The target is a DUF2442 domain-containing protein from Pseudomonadota, possibly a single domain of it.

Target sequence: MIKVLNVHHAGPWKLELEFSDHTHGLFDAAAYLANHQGPLLEALREAAYFDRVFIDAGALCWPNGLEISPARLRELVTVGVET

Starting minibinder sequence: NKLKHFRKLQKKIEKEAAGATTISSLYKLALKYKAILKAKIKKLKLSKDDEVIVMNNYRKTMHQAQVRIKKENGIKNGGDFIDVPPGEKDVELQ

A model of the two together, with the target as the first chain:
């Protein structure tokens, strides 16, 4: 079962993610927010709120209850070189 | 195997989510059951791997209901509070 192990900020609206299969990927949250809509997503358009991301049971979560599953994140990241 | 102790709760979550007709009411159910699941996970001292299984089943249930409600209400975009890809496989609660 895939899960997010670590999250690090990688610039404005970008998160570097490490997955349980030891792959690393860059999540472009600016692109994500441009392609998704919802009342909980609107809070993430504020940088200070976006920065409050945390990992809960392998998913990325924000305090308002918004969650992005590890399987979705795996699809969305650009799988790249190790940092 | 501690996962079997979540079967009844997960079925209840599925039943109540299937009955929801608005994203707002589904979101309130999601907050309620997330709190209940977290408390039970703590009480039973589930491993982190088992917690992921329980929570992913919850997430899939809420996402499936979210998709259904959007379709029933003609909502093309928006309203999402949990994002799960289509076709993510279930892990059986034993």
């Amino acid at each position: 079962m895939i899960k997010v192990l670590n999250v690090h900020h990688a610039g404005p609206w970008k998160l570097e993610l490490e997955f349980s299969d030891h792959t690393h990927g860059l999540f472009d949250a600016a692109a994500y927010l441009a392609n998704h809509q919802g009342p909980l997503l609107e809070a993430l358009r504020e940088a200070a709120y976006f920065d409050r991301v945390f990992i809960d049971a392998g998913a990325l979560c924000w305090p308002n209850g918004l969650e992005i599953s590890p399987a979705r994140l795996r699809e969305l990241v650009t799988v790249g070189v190790e940092t | 195997n501690k996962l079997k102790h979540f079967r009844k709760l997960q079925k209840k979550i599925e039943k109540e989510a299937a009955g929801a007709t608005t994203i707002s009411s589904l979101y309130k159910l999601a907050l309620k059951y997330k709190a209940i699941l977290k408390a039970k996970i703590k009480k039973l001292k589930l491993s982190k791997d088992d917690e992921v299984i329980v929570m992913n089943n919850y997430r899939k249930t809420m996402h499936q209901a979210q998709v259904r409600i959007k379709k029933e209400n003609g909502i093309k975009n928006g309203g999402d509070f949990i994002d799960v890809p289509p076709g993510e496989k279930d892990v059986e609660l034993q």

All structures and binding effects described here are model predictions, and experiments might show something different.

## Candidate 1

Asp49Glu/Glu51Arg, in helix 3 of the binder, is predicted to be damaging relative to the starting design. Position 49 keeps its salt bridge to target Lys3. Arg51 removes a like-charge pairing with target Asp56, but forms no salt bridge and loses most of the packing Glu51 had against target Ala57. That packing may matter more than the repulsion. The starting design remains the running best.

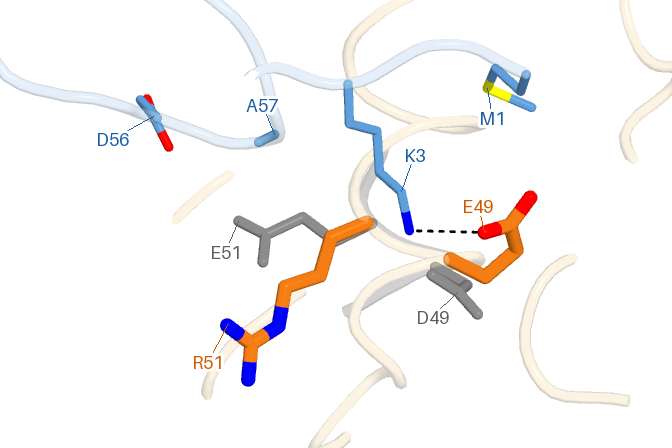
Glu51Arg and Asp49Glu near target Met1, Lys3, Asp56 and Ala57, with old side chains gray, new ones orange and target residues blue. Throughout, dashed lines are the polar contacts of just the one model drawn; the text goes by what most predictions agree on, which may be fewer bonds.

## Candidate 2

Lys48Ser/Tyr58Trp is predicted to be advantageous. Neither original helix 3 residue touches the target consistently. The larger Trp58 ring now rests against target Glu67, while Ser48 grazes target Lys3. Added packing, removal of a positive charge near that lysine, or both could account for the gain. Both mutations are carried forward in the running best.

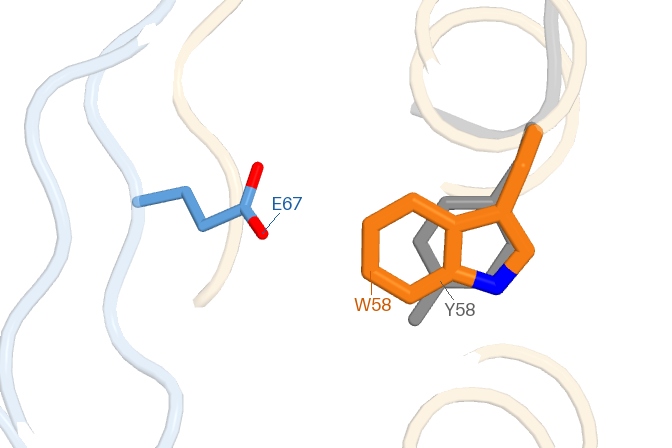
Tyr58Trp beside target Glu67.

## Candidate 3

Two mutations in the binder's C-terminal loop, Gly79Asp/Glu88Asp, are predicted to be tolerated, with no clear change. Asp79 turns a glancing contact with target Gln37 into a hydrogen bond between backbones, and the shorter Asp88 brushes target Ala71 but no longer Ser69. Neither is retained.

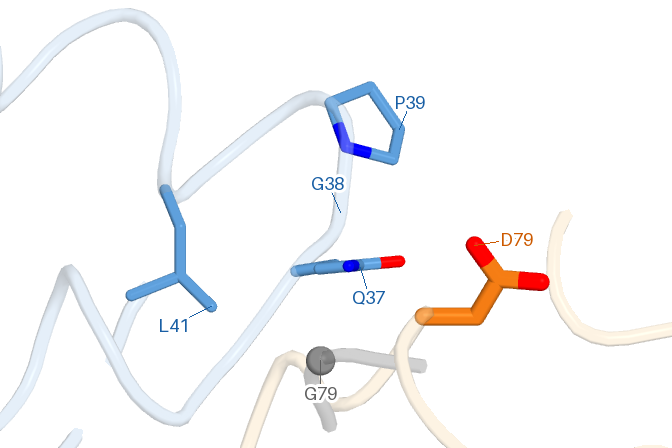
Gly79Asp with target Gln37, Gly38, Pro39 and Leu41.

## Candidate 4

The prediction for Val52Ile/Glu88Arg is that it is damaging. Ile52 keeps the packing against target Met1 and Ala57 and also reaches Lys3, whereas Arg88 loses the light contacts with target Ser69 and Ala71. Either the extra bulk or the charge reversal could be responsible, and both are dropped.

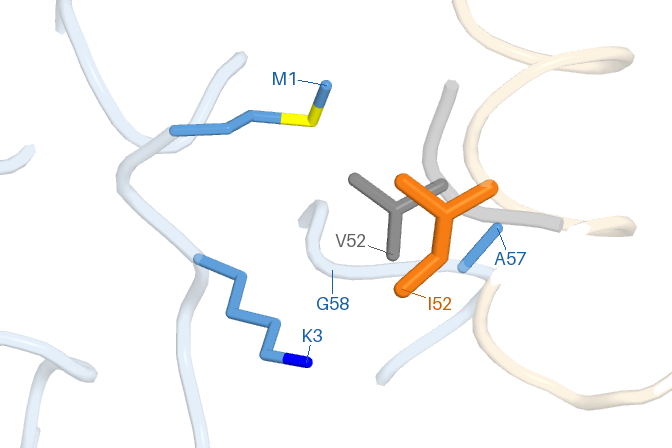
Val52Ile among target Met1, Lys3, Ala57 and Gly58.

## Candidate 5

Met55Leu/Phe81Ile is predicted to be damaging and is set aside. Leu55, in helix 3, still lies against target Ala57. In the loop, Ile81 preserves both the packing with target Leu40 and the backbone hydrogen bond to target Glu67. These unchanged contacts do not explain the loss.

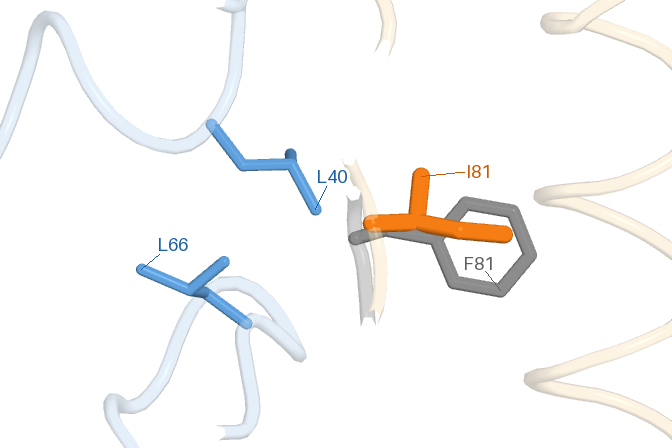
Phe81Ile next to target Leu40 and Leu66.

## Candidate 6

Gly79Ser/Asp83Trp is predicted to be severely damaging. In the running best, loop residue Asp83 forms a salt bridge with target Arg72, a hydrogen bond with Tyr32 and backbone hydrogen bonds with Glu67 and Ser69. Trp83 only skims the last two. The binder shifts, separating its Ile53 from target Met1 and its Pro85 from target Ala71. Ser79 gains a backbone hydrogen bond to target Gln37, but exchanging a small anchoring carboxylate for a bulky ring probably outweighs it.

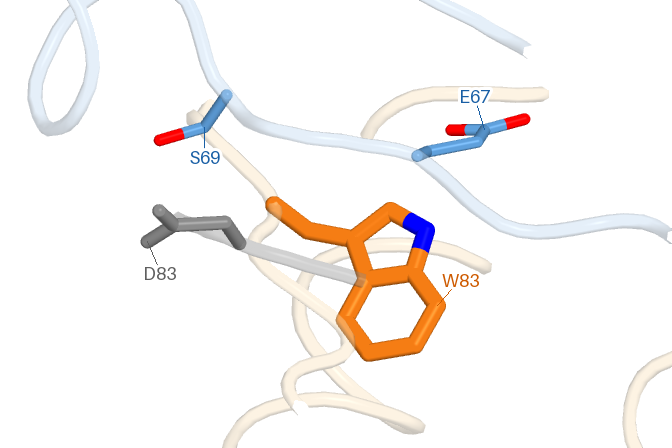
Asp83Trp near target Glu67 and Ser69, with the old binder superimposed on the new pose.

## Candidate 7

A strongly damaging effect is predicted for Lys34Asn/Glu88Tyr. Lys34 extends from helix 2 to form salt bridges with target Asp56 and Glu67, and the short, neutral asparagine makes neither. Tyr88 gains packing against target Ala71, so the lost charge pairing is the likelier cause.

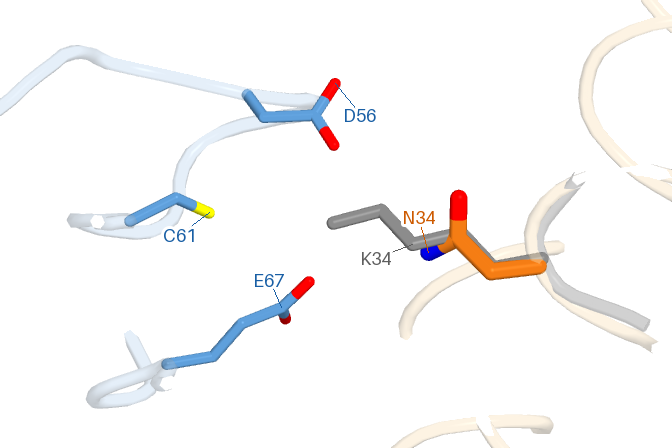
Lys34Asn with target Asp56, Cys61 and Glu67.

## Candidate 8

Lys34Ile/Ile82Val is also predicted to be strongly damaging. Ile34 gives up the same salt bridges, while loop position 82 stays in marginal contact with target Glu67. Polar and hydrophobic replacements of Lys34 both accompany large losses, which suggests that this acidic patch of the target needs a positive partner.

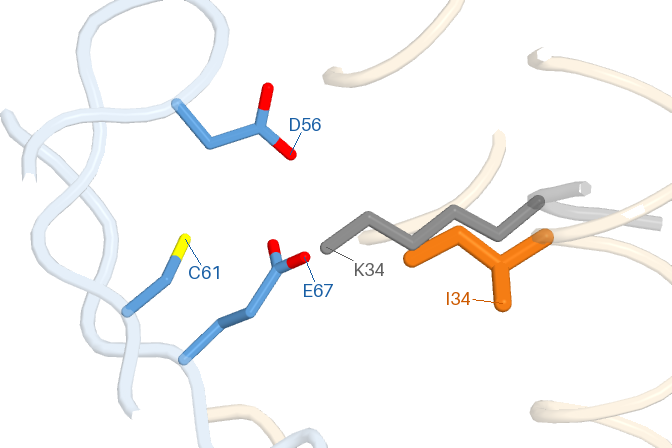
Lys34Ile with target Asp56, Cys61 and Glu67.

## Candidate 9

Val52Met/Ile82Lys is predicted to be highly damaging. In the running best, Val52 sits against target Met1 and Ala57, and Ile82 lightly touches target Glu67. The mutated binder cannot be placed reliably on the target, so its contacts are unknown and the loss cannot be assigned to either mutation.

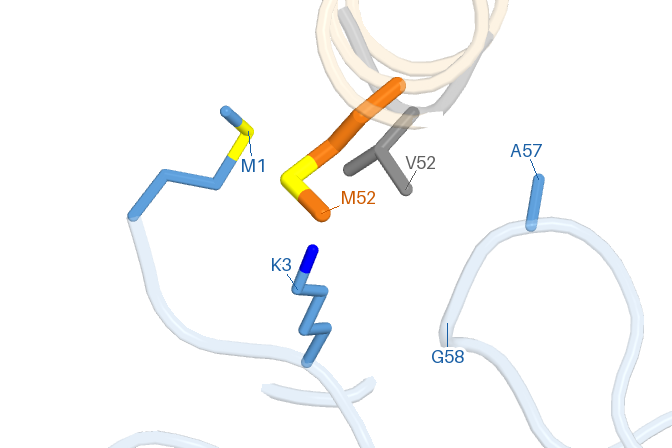
Val52Met, overlaid on the earlier design's pose, with target Met1, Lys3, Ala57 and Gly58.

## Candidate 10

In helix 3, Glu51Pro/Arg59Leu is predicted to be severely damaging. No dependable binding arrangement emerges. Binder Arg59 normally hydrogen-bonds to the backbone of target Asp56 and Ala57 and pairs with the charge of Glu67, none of which a leucine side chain can do. Proline may also distort the helix where Glu51 meets target Ala57, so both mutations are plausible causes.

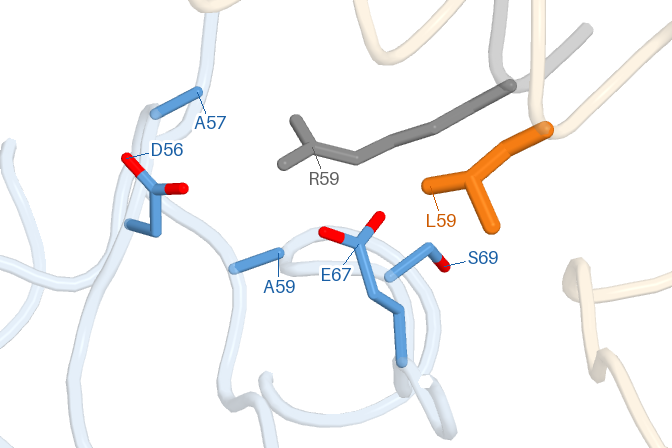
Arg59Leu with target Asp56, Ala57, Ala59, Glu67 and Ser69.

## Candidate 11

Tyr33Phe/Gly79Glu is predicted to be tolerated, performing about as well as the running best. Position 33 in helix 2 has no persistent target contact with or without its hydroxyl. Glu79 reaches target Pro39 and packs against it, but the pair brings no net benefit and is not kept.

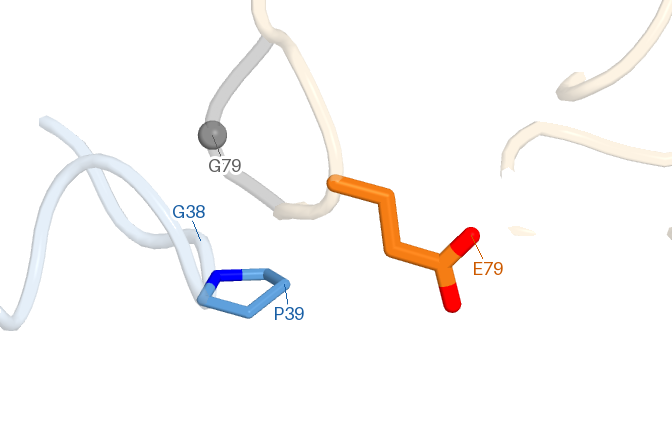
Gly79Glu near target Gly38 and Pro39, with the old binder superimposed on the new pose.

## Candidate 12

The loop mutations Val84Asp/Glu88Val are predicted to be neutral. The backbone hydrogen bond from Val84 to target Arg72 gives way to a hydrogen bond and packing between Asp84 and target Ser69. Val88 settles against target Ala71, and binder Arg59 gains contact with target Ala59. These gains and losses may cancel, and the running best is unchanged.

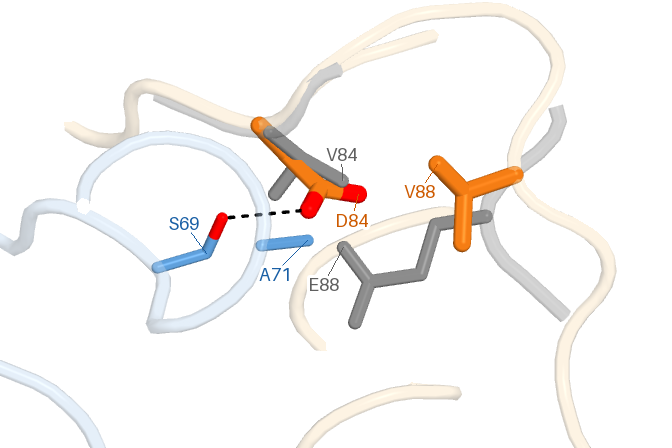
Val84Asp and Glu88Val beside target Ser69 and Ala71.

## Candidate 13

Arg59Asn/Asp83Tyr is predicted to be very damaging, leaving the binder's position on the target uncertain. The pair removes the charges that engage target Glu67 and Arg72. Asparagine is probably too short to reproduce the arginine's hydrogen bonds, and tyrosine too large for the aspartate's site, although their separate effects are unresolved.

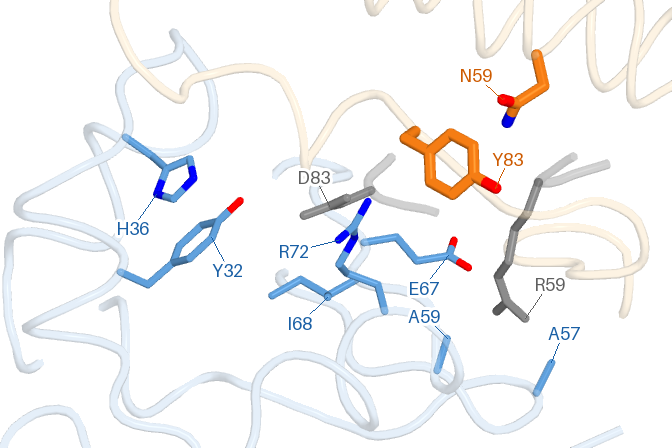
Asp83Tyr and Arg59Asn with target residues including Tyr32, Ala57, Glu67 and Arg72.

## Candidate 14

Gly79Ser/Asp80Trp is predicted to be tolerated without improvement and is not adopted. Both loop positions remain peripheral: Ser79 brushes target Gln37, Gly38 and Pro39, and Trp80 brushes target His36, Gln37 and Leu66. Binder Arg59 again picks up target Ala59. Because Gly79Ser also occurs in candidate 6, this result supports Asp83Trp as the main source of damage there.

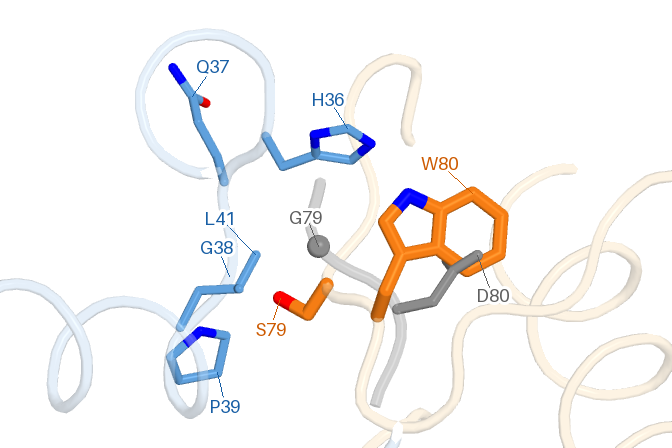
Gly79Ser and Asp80Trp with target His36, Gln37, Gly38, Pro39 and Leu41.

## Candidate 15

Pro85Ala/Asp90Pro is predicted to be strongly advantageous and becomes the running best. The contacts do not account for this. Ala85 still meets target Ala71 but no longer Arg72, binder Asp83 loses a hydrogen bond to target Ser69, and position 90 has no stable target contact before or after. Relocating a proline may favor the loop's bound shape, but neither mutation is tested alone.

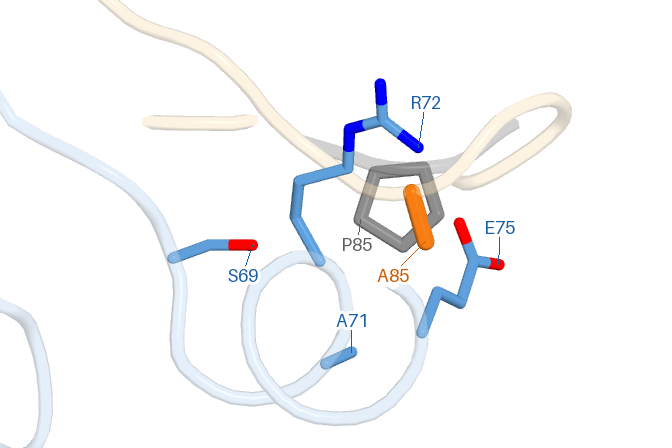
Pro85Ala with target Ser69, Ala71, Arg72 and Glu75.

## Candidate 16

Against the new running best, Tyr27Phe/Phe81Val is predicted to be damaging. Both positions continue to pack against target Leu40. However, Phe27 in helix 2 lacks the hydroxyl that bonds to the backbone of target Asn64, and Val81 loses the backbone hydrogen bond to target Glu67. Together with candidate 5, this suggests that smaller, β-branched residues substitute poorly for the ring of Phe81.

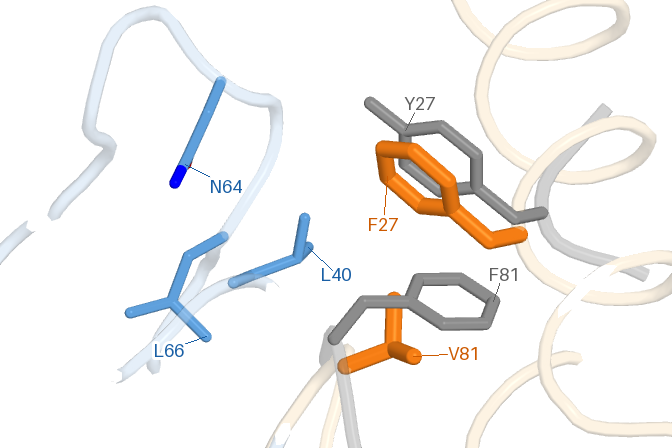
Phe81Val and Tyr27Phe near target Leu40, Asn64 and Leu66.

## Candidate 17

Arg59Val/Ala85Phe is predicted to be severely damaging and yields no trustworthy model of the complex. Valine cannot supply the arginine's salt bridge to target Glu67 or its hydrogen bonds to the target backbone. Phenylalanine might additionally crowd the spot where binder Ala85 meets target Ala71.

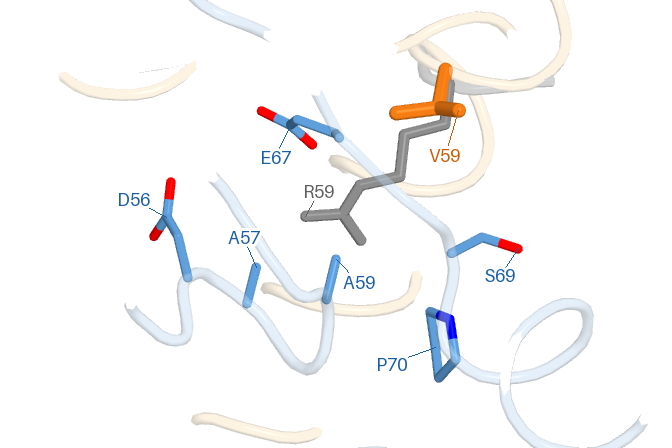
Arg59Val, overlaid on the earlier design's pose, with target residues including Asp56, Ala57, Ala59 and Glu67.

## Candidate 18

For Arg59Tyr/Ala85Arg, the predicted effect is again highly damaging, with no well-defined binding mode. Tyrosine offers size and a hydroxyl but no positive charge for target Glu67, and Arg85 replaces the small side chain beside target Ala71. Every candidate lacking binder Arg59 fares this way, which points to a central role for it, although each also carries another mutation.

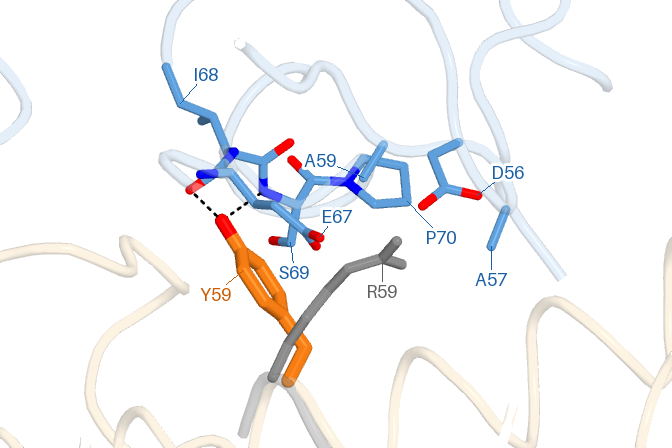
Arg59Tyr with target residues including Asp56, Ala57, Glu67 and Ser69.

## Candidate 19

Tyr27Phe/Lys60Val is predicted to be advantageous, and both mutations are kept. Phe27 stays against target Leu40 without the hydrogen bond to Asn64. Position 60 in helix 3 has no lasting target contact in either form, but neighboring Arg59 now packs against target Ser69, to which binder Glu88 also gains a hydrogen bond. The benefit may therefore be indirect. The Tyr27 hydroxyl appears dispensable, making Phe81Val the likelier liability in candidate 16.

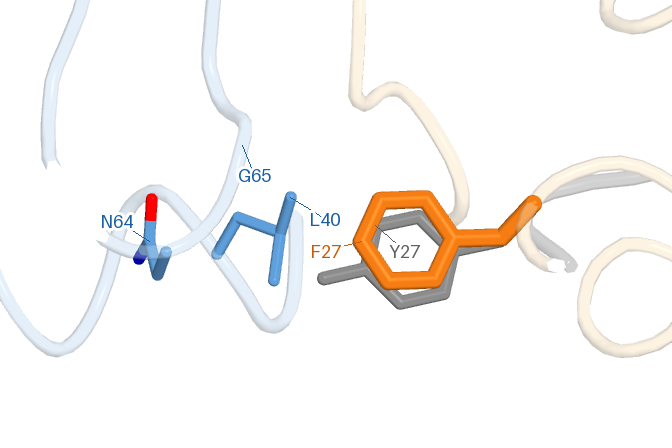
Tyr27Phe with target Leu40, Asn64 and Gly65.

## Final design and target preferences

Candidate 19 is the best design overall. It carries Tyr27Phe/Lys48Ser/Tyr58Trp/Lys60Val/Pro85Ala/Asp90Pro, a combination predicted to be strongly advantageous over the start.

Final sequence: NKLKHFRKLQKKIEKEAAGATTISSLFKLALKYKAILKAKIKKLKLSSDDEVIVMNNWRVTMHQAQVRIKKENGIKNGGDFIDVAPGEKPVELQ

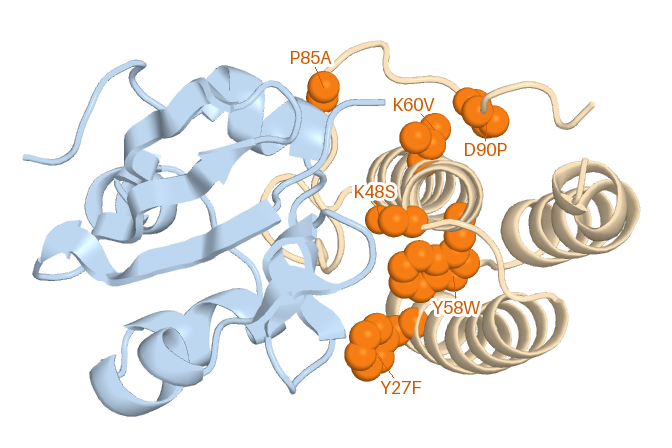
The final complex, with the target pale blue, the binder pale orange and side chains that differ from the start as orange spheres.

The predictions favor a binder built around charged anchors. Lys34 and Arg59 supply long, positive side chains to the acidic patch of target Asp56 and Glu67, with Arg59 also bonding to the target backbone. The small, acidic Asp83 engages target Tyr32 and Arg72 while its backbone pairs with target Glu67 and Ser69. Around these, the favored design places aromatic rings at binder positions 27 and 81 against target Leu40, Trp58 against target Glu67, and Val52 and Met55 against target Ala57. Ser48 and Asp49 face target Lys3.

The predictions also favor Ala85 combined with Pro90, and Phe27 combined with Val60, so pairs that include residues outside the interface deserve attention. Binder position 79 accepts several polar side chains without evident gain. The changes to avoid are neutral replacements at 34 or 59, bulky aromatics at 83 and, less certainly, β-branched residues at 81 or larger ones at 52. Extra contacts at the rim are not predicted to compensate for a lost anchor.